Mutating a minibinder against ribosomal protein bS6

The target was small ribosomal subunit protein bS6 from Streptococcus sanguinis.

Target sequence: MAKYEILYIIRPNIEEEAKNALVARFDSILTDNGATVVESKDWEKRRLAYEIQDFREGLYHIVNVEANDDAALKEFDRLSKINADILRHMIVKLDA

Starting binder sequence: MSKKERKEVYKLAQEFAKIAFKKYRKSGMSSTEAIAKTLEEALELAEKLLGDIDDNFSFALFDQ

Predicted starting complex, target first:
Amino acid sequence: MAKYEILYIIRPNIEEEAKNALVARFDSILTDNGATVVESKDWEKRRLAYEIQDFREGLYHIVNVEANDDAALKEFDRLSKINADILRHMIVKLDA
Amino acid sequence: MSKKERKEVYKLAQEFAKIAFKKYRKSGMSSTEAIAKTLEEALELAEKLLGDIDDNFSFALFDQ
Repeated sequence: MAKYEILYIIRPNIEEEAKNALVARFDSILTDNGATVVESKDWEKRRLAYEIQDFREGLYHIVNVEANDDAALKEFDRLSKINADILRHMIVKLDA
Repeated sequence: MSKKERKEVYKLAQEFAKIAFKKYRKSGMSSTEAIAKTLEEALELAEKLLGDIDDNFSFALFDQ
């Protein structure tokens, strides 16, 4: 069992219902691929280091994940890269 | 800049991110703050070197 933390940045002008659906969809990607979502939470609205798609800020969302392999993390990574509402993401494996 | 050169810059940013995350964690920073700071710095590095960054650029650091 390994622990992971995912941070992803959502475009700041997303409508609330669309953001909730996005978060729910990506949490489901993790659970559908064998992971347990320990926590999924909005963290902060933060300034970006540089302008991305004309945005100077983004909504940071955090997911803490437990899994026995990396299948869920790979699928999350793949789908995040093609989602227009996710500006950037980072997935790390945490030390136990 | 060629596609190959762009890929090398992205690889450099990934290697920077691995090192920076470990450094921030070792210094006592929370995992969340370390991830946020590392992501922001690695993106800034890549942007400075390329002038533009692919919209789908990201960091998957789960083989450590």

All structures and binding effects described here were predicted by computation, and none was measured.

The starting binder served as the first template, the running best against which each design was compared. The first design introduced Leu43→Asp in its second helix and Asp55→Glu and Phe62→Ile in its loops, and the modelled interaction was essentially unchanged. Asp43 and Glu55 formed salt bridges with target Arg88, while the smaller Ile62 lost target Asp70, Leu73 and Lys74. Charge pairing may have offset lost packing.

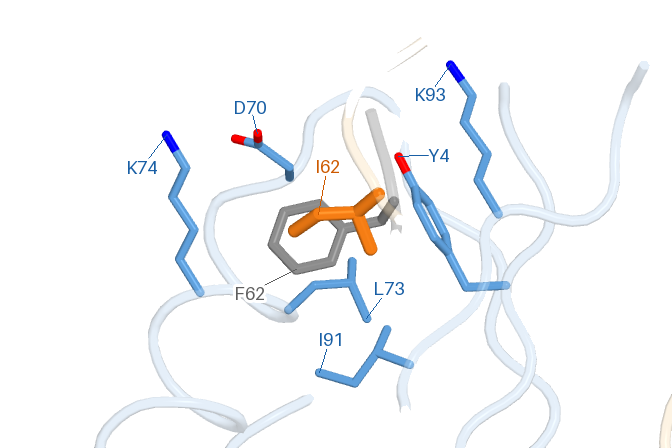
Phe62→Ile among target Tyr4, Asp70, Leu73 and Ile91, with the old side chain gray, the new one orange and target residues blue. These views use one predicted model apiece and draw its polar contacts as dashes; the text follows the consensus of the predictions, so the two can differ.

The next design combined Thr32→Tyr, Glu40→Trp and Asp55→Asn, and scored about level with the template. On the second helix, position 32 switched its hydrogen bond from target Glu5 to target Glu39. Trp40 gave up a salt bridge with target Arg46, but still hydrogen-bonded to target Tyr60 and spread over target Ile9, Leu48 and Phe55, a possible compensation.

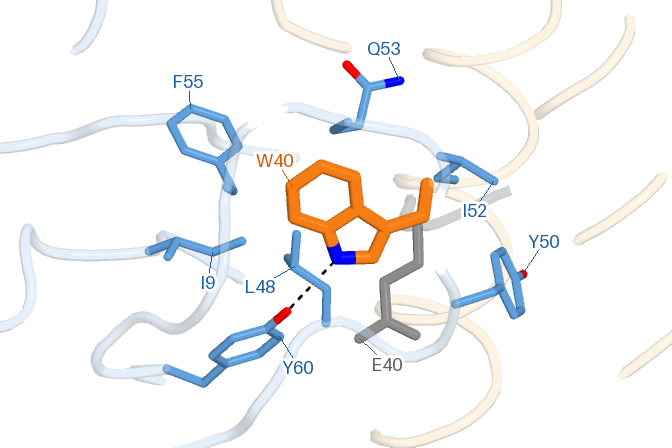
Glu40→Trp with target Ile9, Leu48, Phe55 and Tyr60.

Phe21→Trp, Ile53→Asn and Asn56→Arg together left the modelled interaction much as it was. From the first helix, Trp21 reached target Met90 as well as Val92, and Asn53 hydrogen-bonded to the backbone of target Glu51. Arg56 found backbone partners around target Lys81, but its positive charge lay near target Arg88, which may have cancelled the gains.

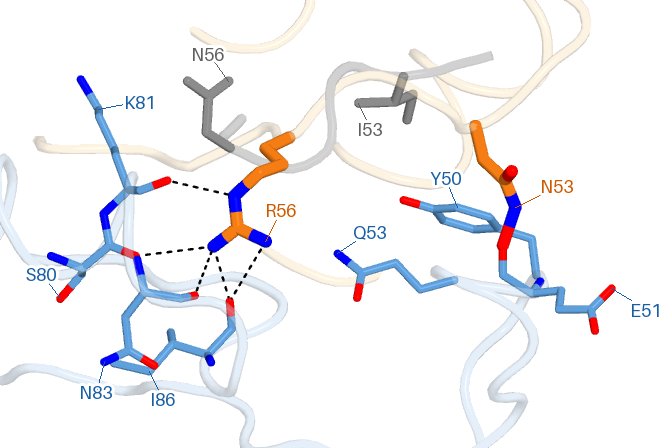
Asn56→Arg and Ile53→Asn with target Tyr50, Glu51, Ser80 and Lys81.

With Ile53→Trp, Phe59→Tyr and Ala60→Trp, the modelled interaction got weaker. In the template, Phe59 paired the binder's strand with the target's through backbone hydrogen bonds to target His89 and Ile91. Tyr59 instead lay against target Lys74 and Asp77, in a helix. Although Trp60 gained packing, the bulkier set of residues apparently disturbed the strand pairing.

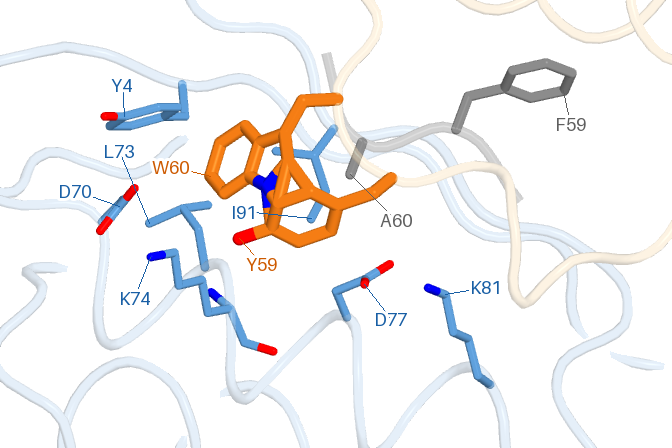
Phe59→Tyr and Ala60→Trp with target Tyr4, Lys74, Asp77 and Ile91.

A design carrying Glu33→Met, Glu47→Met and Ile53→Phe was comparable to the template by the score. Met33 still rested on target Trp43, and Met47 and Phe53 on target Tyr50, with Phe53 also reaching target Glu51. More hydrophobic neighbours seemed to offer these aromatic rings little extra.

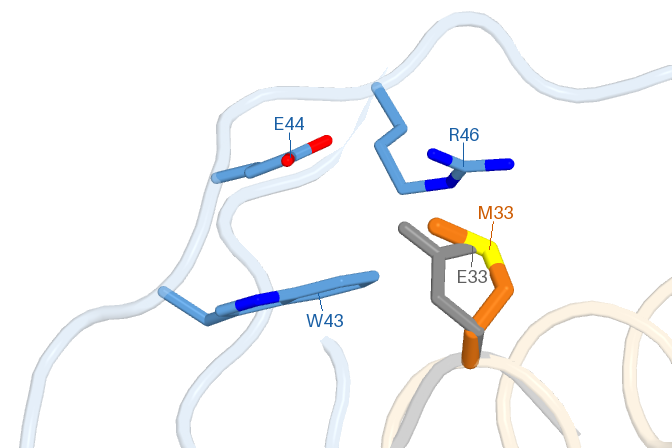
Glu33→Met beside target Trp43, Glu44 and Arg46.

Phe59→Val, Leu61→Ile and Phe62→Ile, in and just after the strand, made no appreciable difference to the score. Val59 and Ile61 preserved the backbone pairing and the contact with target Met90, as might be expected of β-branched residues, which suit strands. Ile62 retained only target Ile91, suggesting that the broad reach of phenylalanine was dispensable.

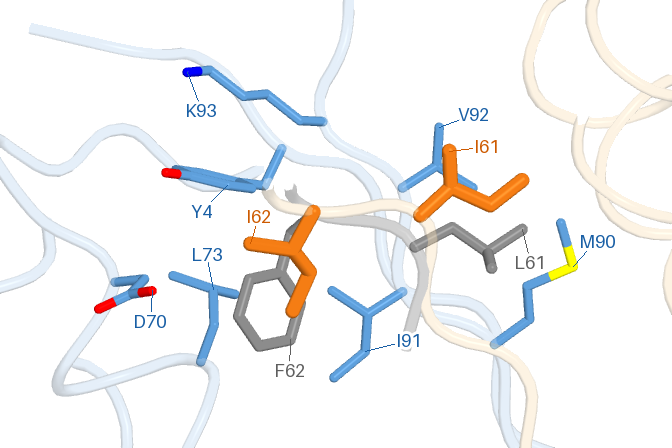
Phe62→Ile and Leu61→Ile with target Tyr4, Met90, Ile91 and Val92.

The combination of Glu47→Met, Asp55→Gln and Phe57→Gln proved inferior by the score. Met47 stayed on target Tyr50, but the loop's backbone hydrogen bond to target Arg88 moved from position 55 to 57. Meanwhile binder Leu39 lost target Ile9, and binder Glu40 lost its hydrogen bond to target Tyr60. The rearranged loop may have shifted the helix.

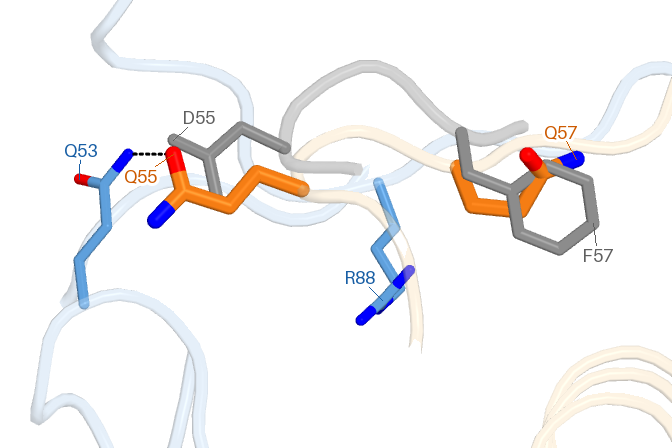
Asp55→Gln and Phe57→Gln near target Gln53 and Arg88.

When Thr32→Val, Phe57→Glu and Phe62→Gln were introduced, the modelled interaction became far weaker. Val32 lacked threonine's hydroxyl and lost the hydrogen bond to target Glu5. Glu57 touched target Arg88 without forming a salt bridge. Gln62 left target Tyr4, Leu73 and Ile91 for target Lys93, plausibly because an amide suited that nonpolar patch poorly, although no mutation could be blamed alone.

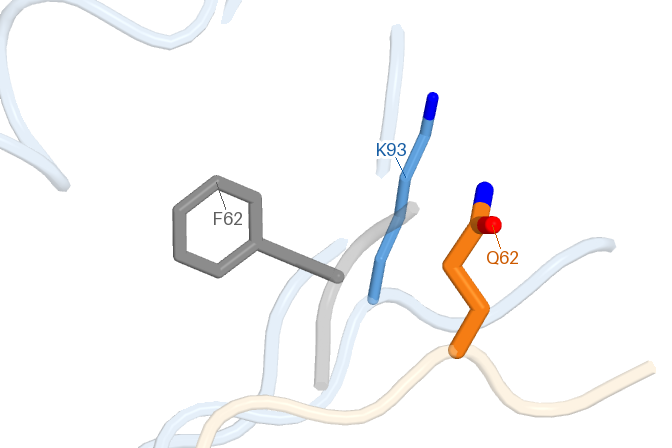
Phe62→Gln beside target Lys93, with the old binder laid onto the new pose.

Glu33→Ile, Leu43→Asp and Phe62→Ile gave a design on a par with the template by the score. Ile33 remained against target Trp43, and Ile62 this time covered most of phenylalanine's patch. Asp43 hydrogen-bonded to target Tyr50 and again paired with target Arg88, yet these polar contacts brought no evident net benefit.

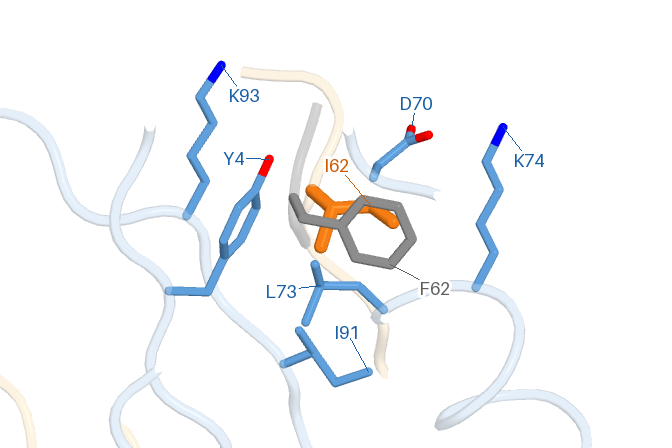
Phe62→Ile with target Tyr4, Leu73, Lys74 and Ile91.

Next came Phe21→Thr, Glu33→Trp and Leu61→Tyr, which weakened the modelled interaction. The short Thr21 scarcely reached target Val92, where phenylalanine had packed. Tyr61 kept its side-chain partners but lost its backbone pairing with target Lys93. These losses may have outweighed the added contact between Trp33 and target Arg46.

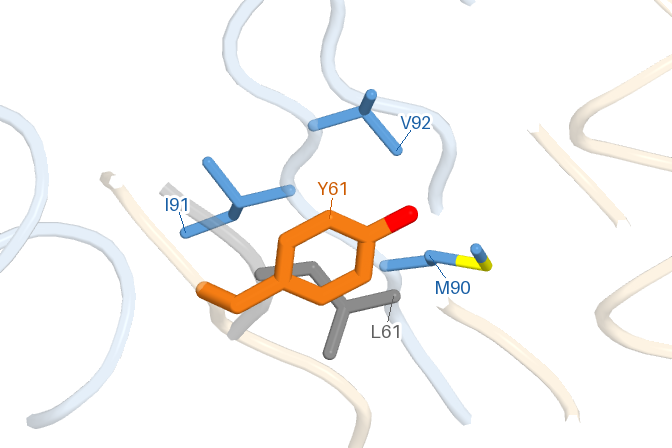
Leu61→Tyr against target Met90, Ile91 and Val92.

The second-helix mutations Ala36→Ile and Leu39→Val left the score about the same. Ile36 extended beyond target Trp43 to target Arg46 and Tyr60, while Val39 exchanged target Ile9 for target Leu7 and stayed on target Met90. This face of the helix appeared to tolerate a redistribution of nonpolar bulk.

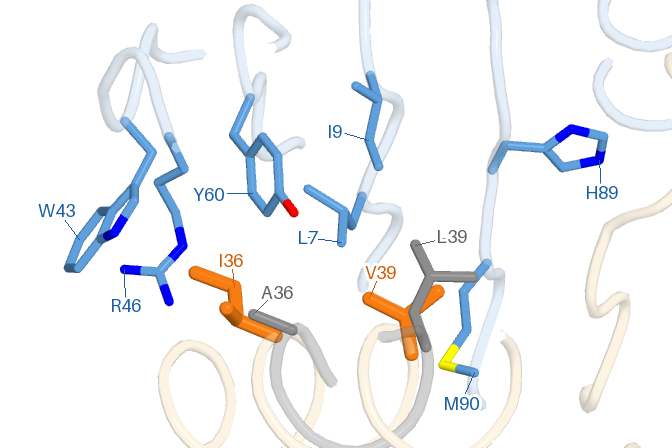
Ala36→Ile and Leu39→Val with target Leu7, Ile9, Trp43, Tyr60 and Met90.

On the same face, Ile35→Lys and Ala36→Glu produced a design far inferior by the score. Ile35 had sat among target Glu5, Leu7, Met90 and Val92, and Ala36 against target Trp43. The mutant could not be placed reliably, so its contacts were unknown. The cost of stripping water from charged groups at this largely hydrophobic surface was a likely cause.

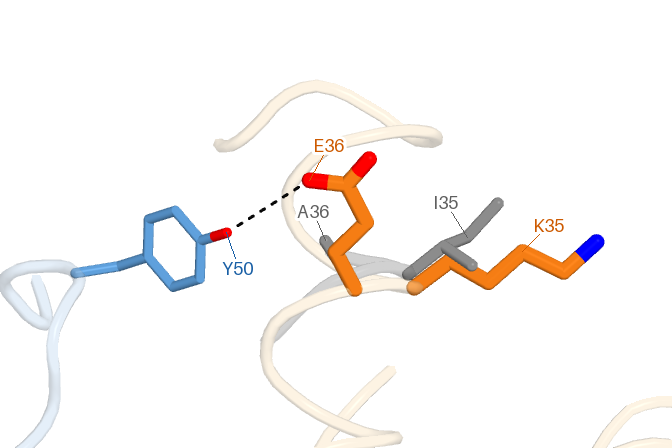
Ile35→Lys and Ala36→Glu with target Tyr50, the old binder laid onto the new pose.

After Ser31→Asn, Ile35→Val and Glu47→Val, the modelled interaction held roughly steady. Asn31 touched target Leu94 in place of serine's hydrogen bond to target Glu5, and Val47 remained on target Tyr50. Val35 kept target Leu7, Met90 and Val92, so a smaller hydrophobic residue seemed sufficient there.

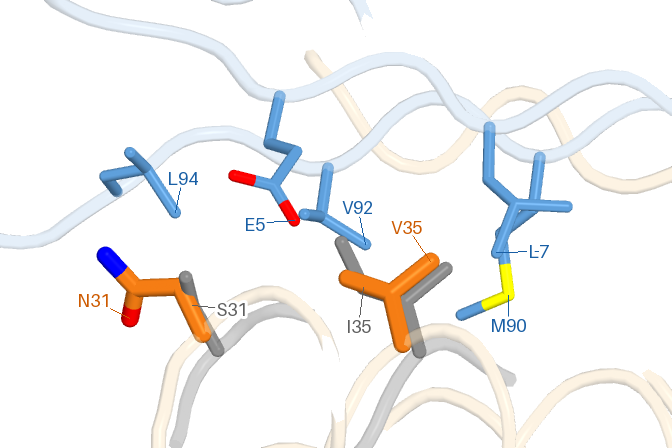
Ile35→Val and Ser31→Asn with target Glu5, Leu7, Met90, Val92 and Leu94.

With Glu47→Lys, Asp52→Asn and Phe62→Leu, the modelled interaction got stronger, and this design became the template. Lys47 still leaned on target Tyr50, while loop position 52 had no persistent target contact before or after. Leu62 kept the nonpolar partners, target Tyr4, Leu73 and Ile91. Binder Ala60 settled against target Asp77 and Ile91, and binder Asp63 no longer lay near the like charge of target Asp70. Closer strand packing and less repulsion may have helped, but the mutations' contributions could not be separated.

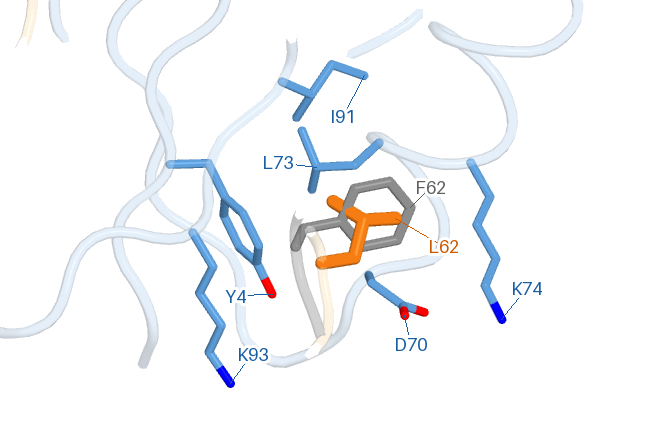
Phe62→Leu with target Tyr4, Asp70, Leu73 and Ile91.

On this template, Lys47→Leu, Ile53→Val and Asp55→Pro were inferior by the score. Leu47 and Val53 still met target Tyr50, and Pro55 kept the backbone hydrogen bond to target Arg88. The cost was possibly indirect, since binder Glu40 lost both its salt bridge with target Arg46 and its hydrogen bond to target Tyr60.

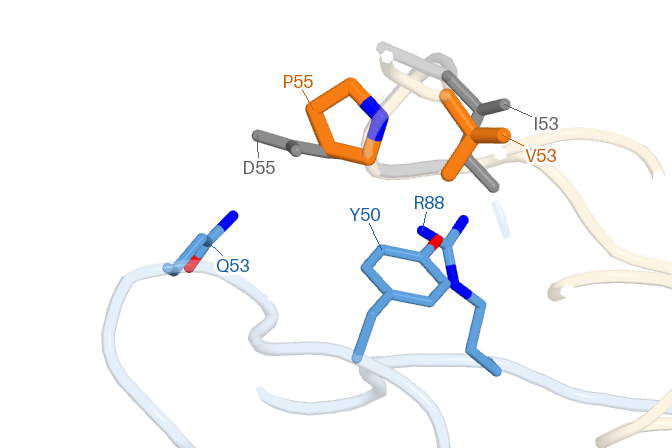
Asp55→Pro and Ile53→Val near target Tyr50, Gln53 and Arg88.

A design carrying Lys7→Glu, Ile53→Val and Ala60→Val was superior by the score and replaced the template. Position 7, in the first helix, had no lasting target contact, and Val53 only grazed target Tyr50. Val60 packed against target Asp77 and Ile91, as alanine had. Binder Ser58 gained a hydrogen bond to target Asp77, and binder Leu39 regained target Ile9. Valine's preference for strands may have contributed, though it was not tested alone.

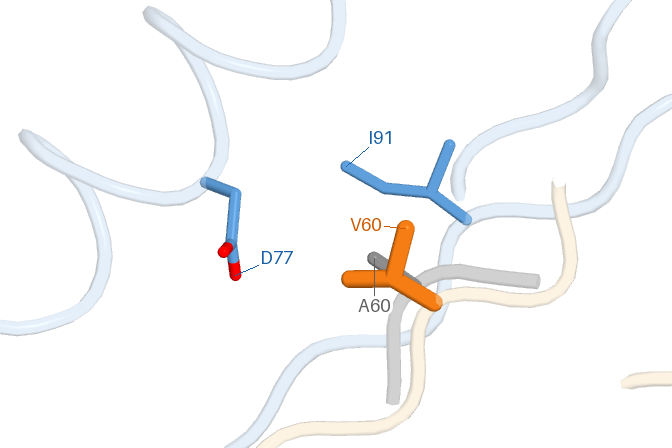
Ala60→Val beside target Asp77 and Ile91.

Adding Glu33→Gln, Lys37→Ile and Leu62→Ile hardly altered the modelled interaction. Gln33 stayed on target Trp43 but gave up the template's salt bridge to target Arg46, which Ile37 merely brushed. Ile62 traded target Leu73 for target Ile91 and Val92, again suggesting that this site accepted different hydrophobic shapes.

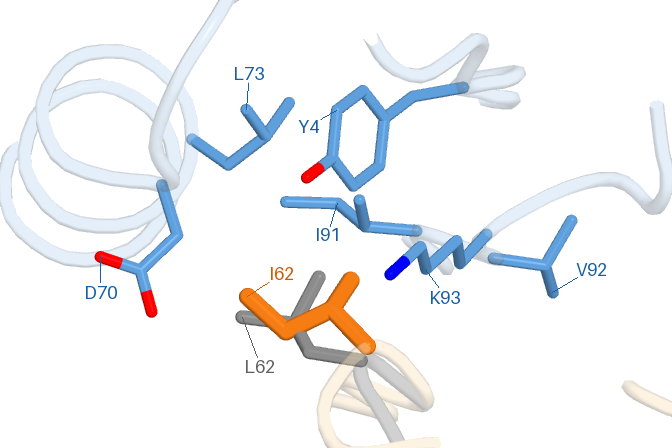
Leu62→Ile with target Tyr4, Leu73, Ile91 and Val92.

The loop mutations Asp55→Pro and Phe57→Val roughly matched the template by the score. Pro55 preserved the backbone hydrogen bond to target Arg88, and Val57, like phenylalanine, made only glancing contact with that arginine. Neither original side chain appeared essential.

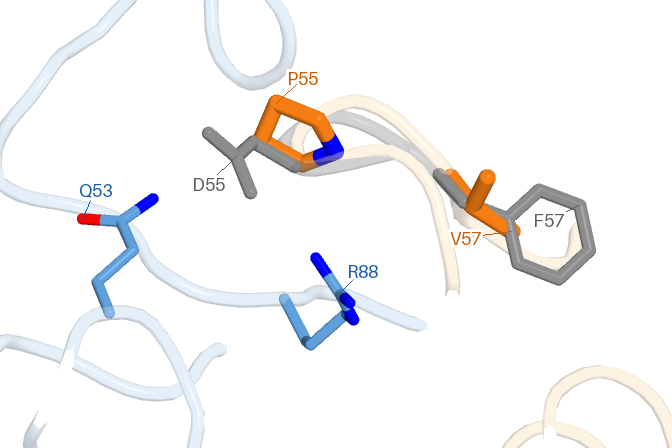
Asp55→Pro and Phe57→Val near target Gln53 and Arg88.

Lys3→Glu in the first helix and Ala42→Gly in the second made the modelled interaction slightly stronger, and both were kept. Neither position touched the target consistently before or after, and binder Val60 lost its packing on target Ile91. The contacts did not explain this small gain.

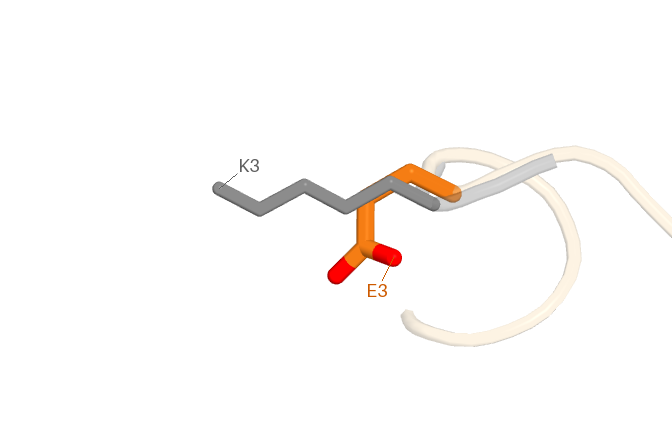
Lys3→Glu, with no target residue close enough to be drawn.

That design was the best overall, far superior to the starting binder by the score, and its interface was predicted with confidence. It carried Lys3→Glu, Lys7→Glu, Ala42→Gly, Glu47→Lys, Asp52→Asn, Ile53→Val, Ala60→Val and Phe62→Leu.

Final binder sequence: MSEKEREEVYKLAQEFAKIAFKKYRKSGMSSTEAIAKTLEEGLELAKKLLGNVDDNFSFVLLDQ

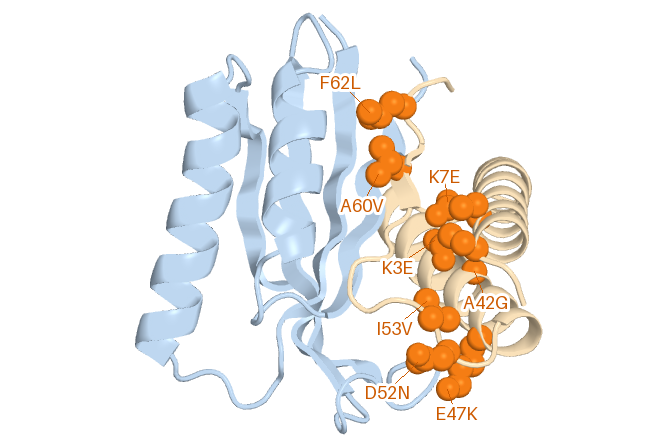
The final complex, with the target pale blue, the binder pale orange and side chains that differ from the start as orange spheres.

For this target, the predictions favored a hydrophobic helix face laid across the sheet, with a binder strand paired along target His89 to Lys93. Nonpolar residues at binder positions 35, 36 and 39 covered target Leu7, Ile9, Trp43, Met90 and Val92, supported by an aromatic residue at binder position 21. Around them, the favored designs kept hydrogen bonds from binder Thr32 to target Glu5 and from binder Glu40 to target Tyr60. The strand accepted Phe or Val at 59 and Leu or Ile at 61, and the best design had Val at 60 and Leu at 62, the latter against target Tyr4 and Leu73.

The predictions disfavored designs with charges at binder positions 35 and 36, a polar residue at 62, or added aromatic bulk that disturbed the strand pairing, while extra salt bridges to target Arg88 brought no clear gain. Because mutations were always made in groups, these preferences remained inferences from combinations.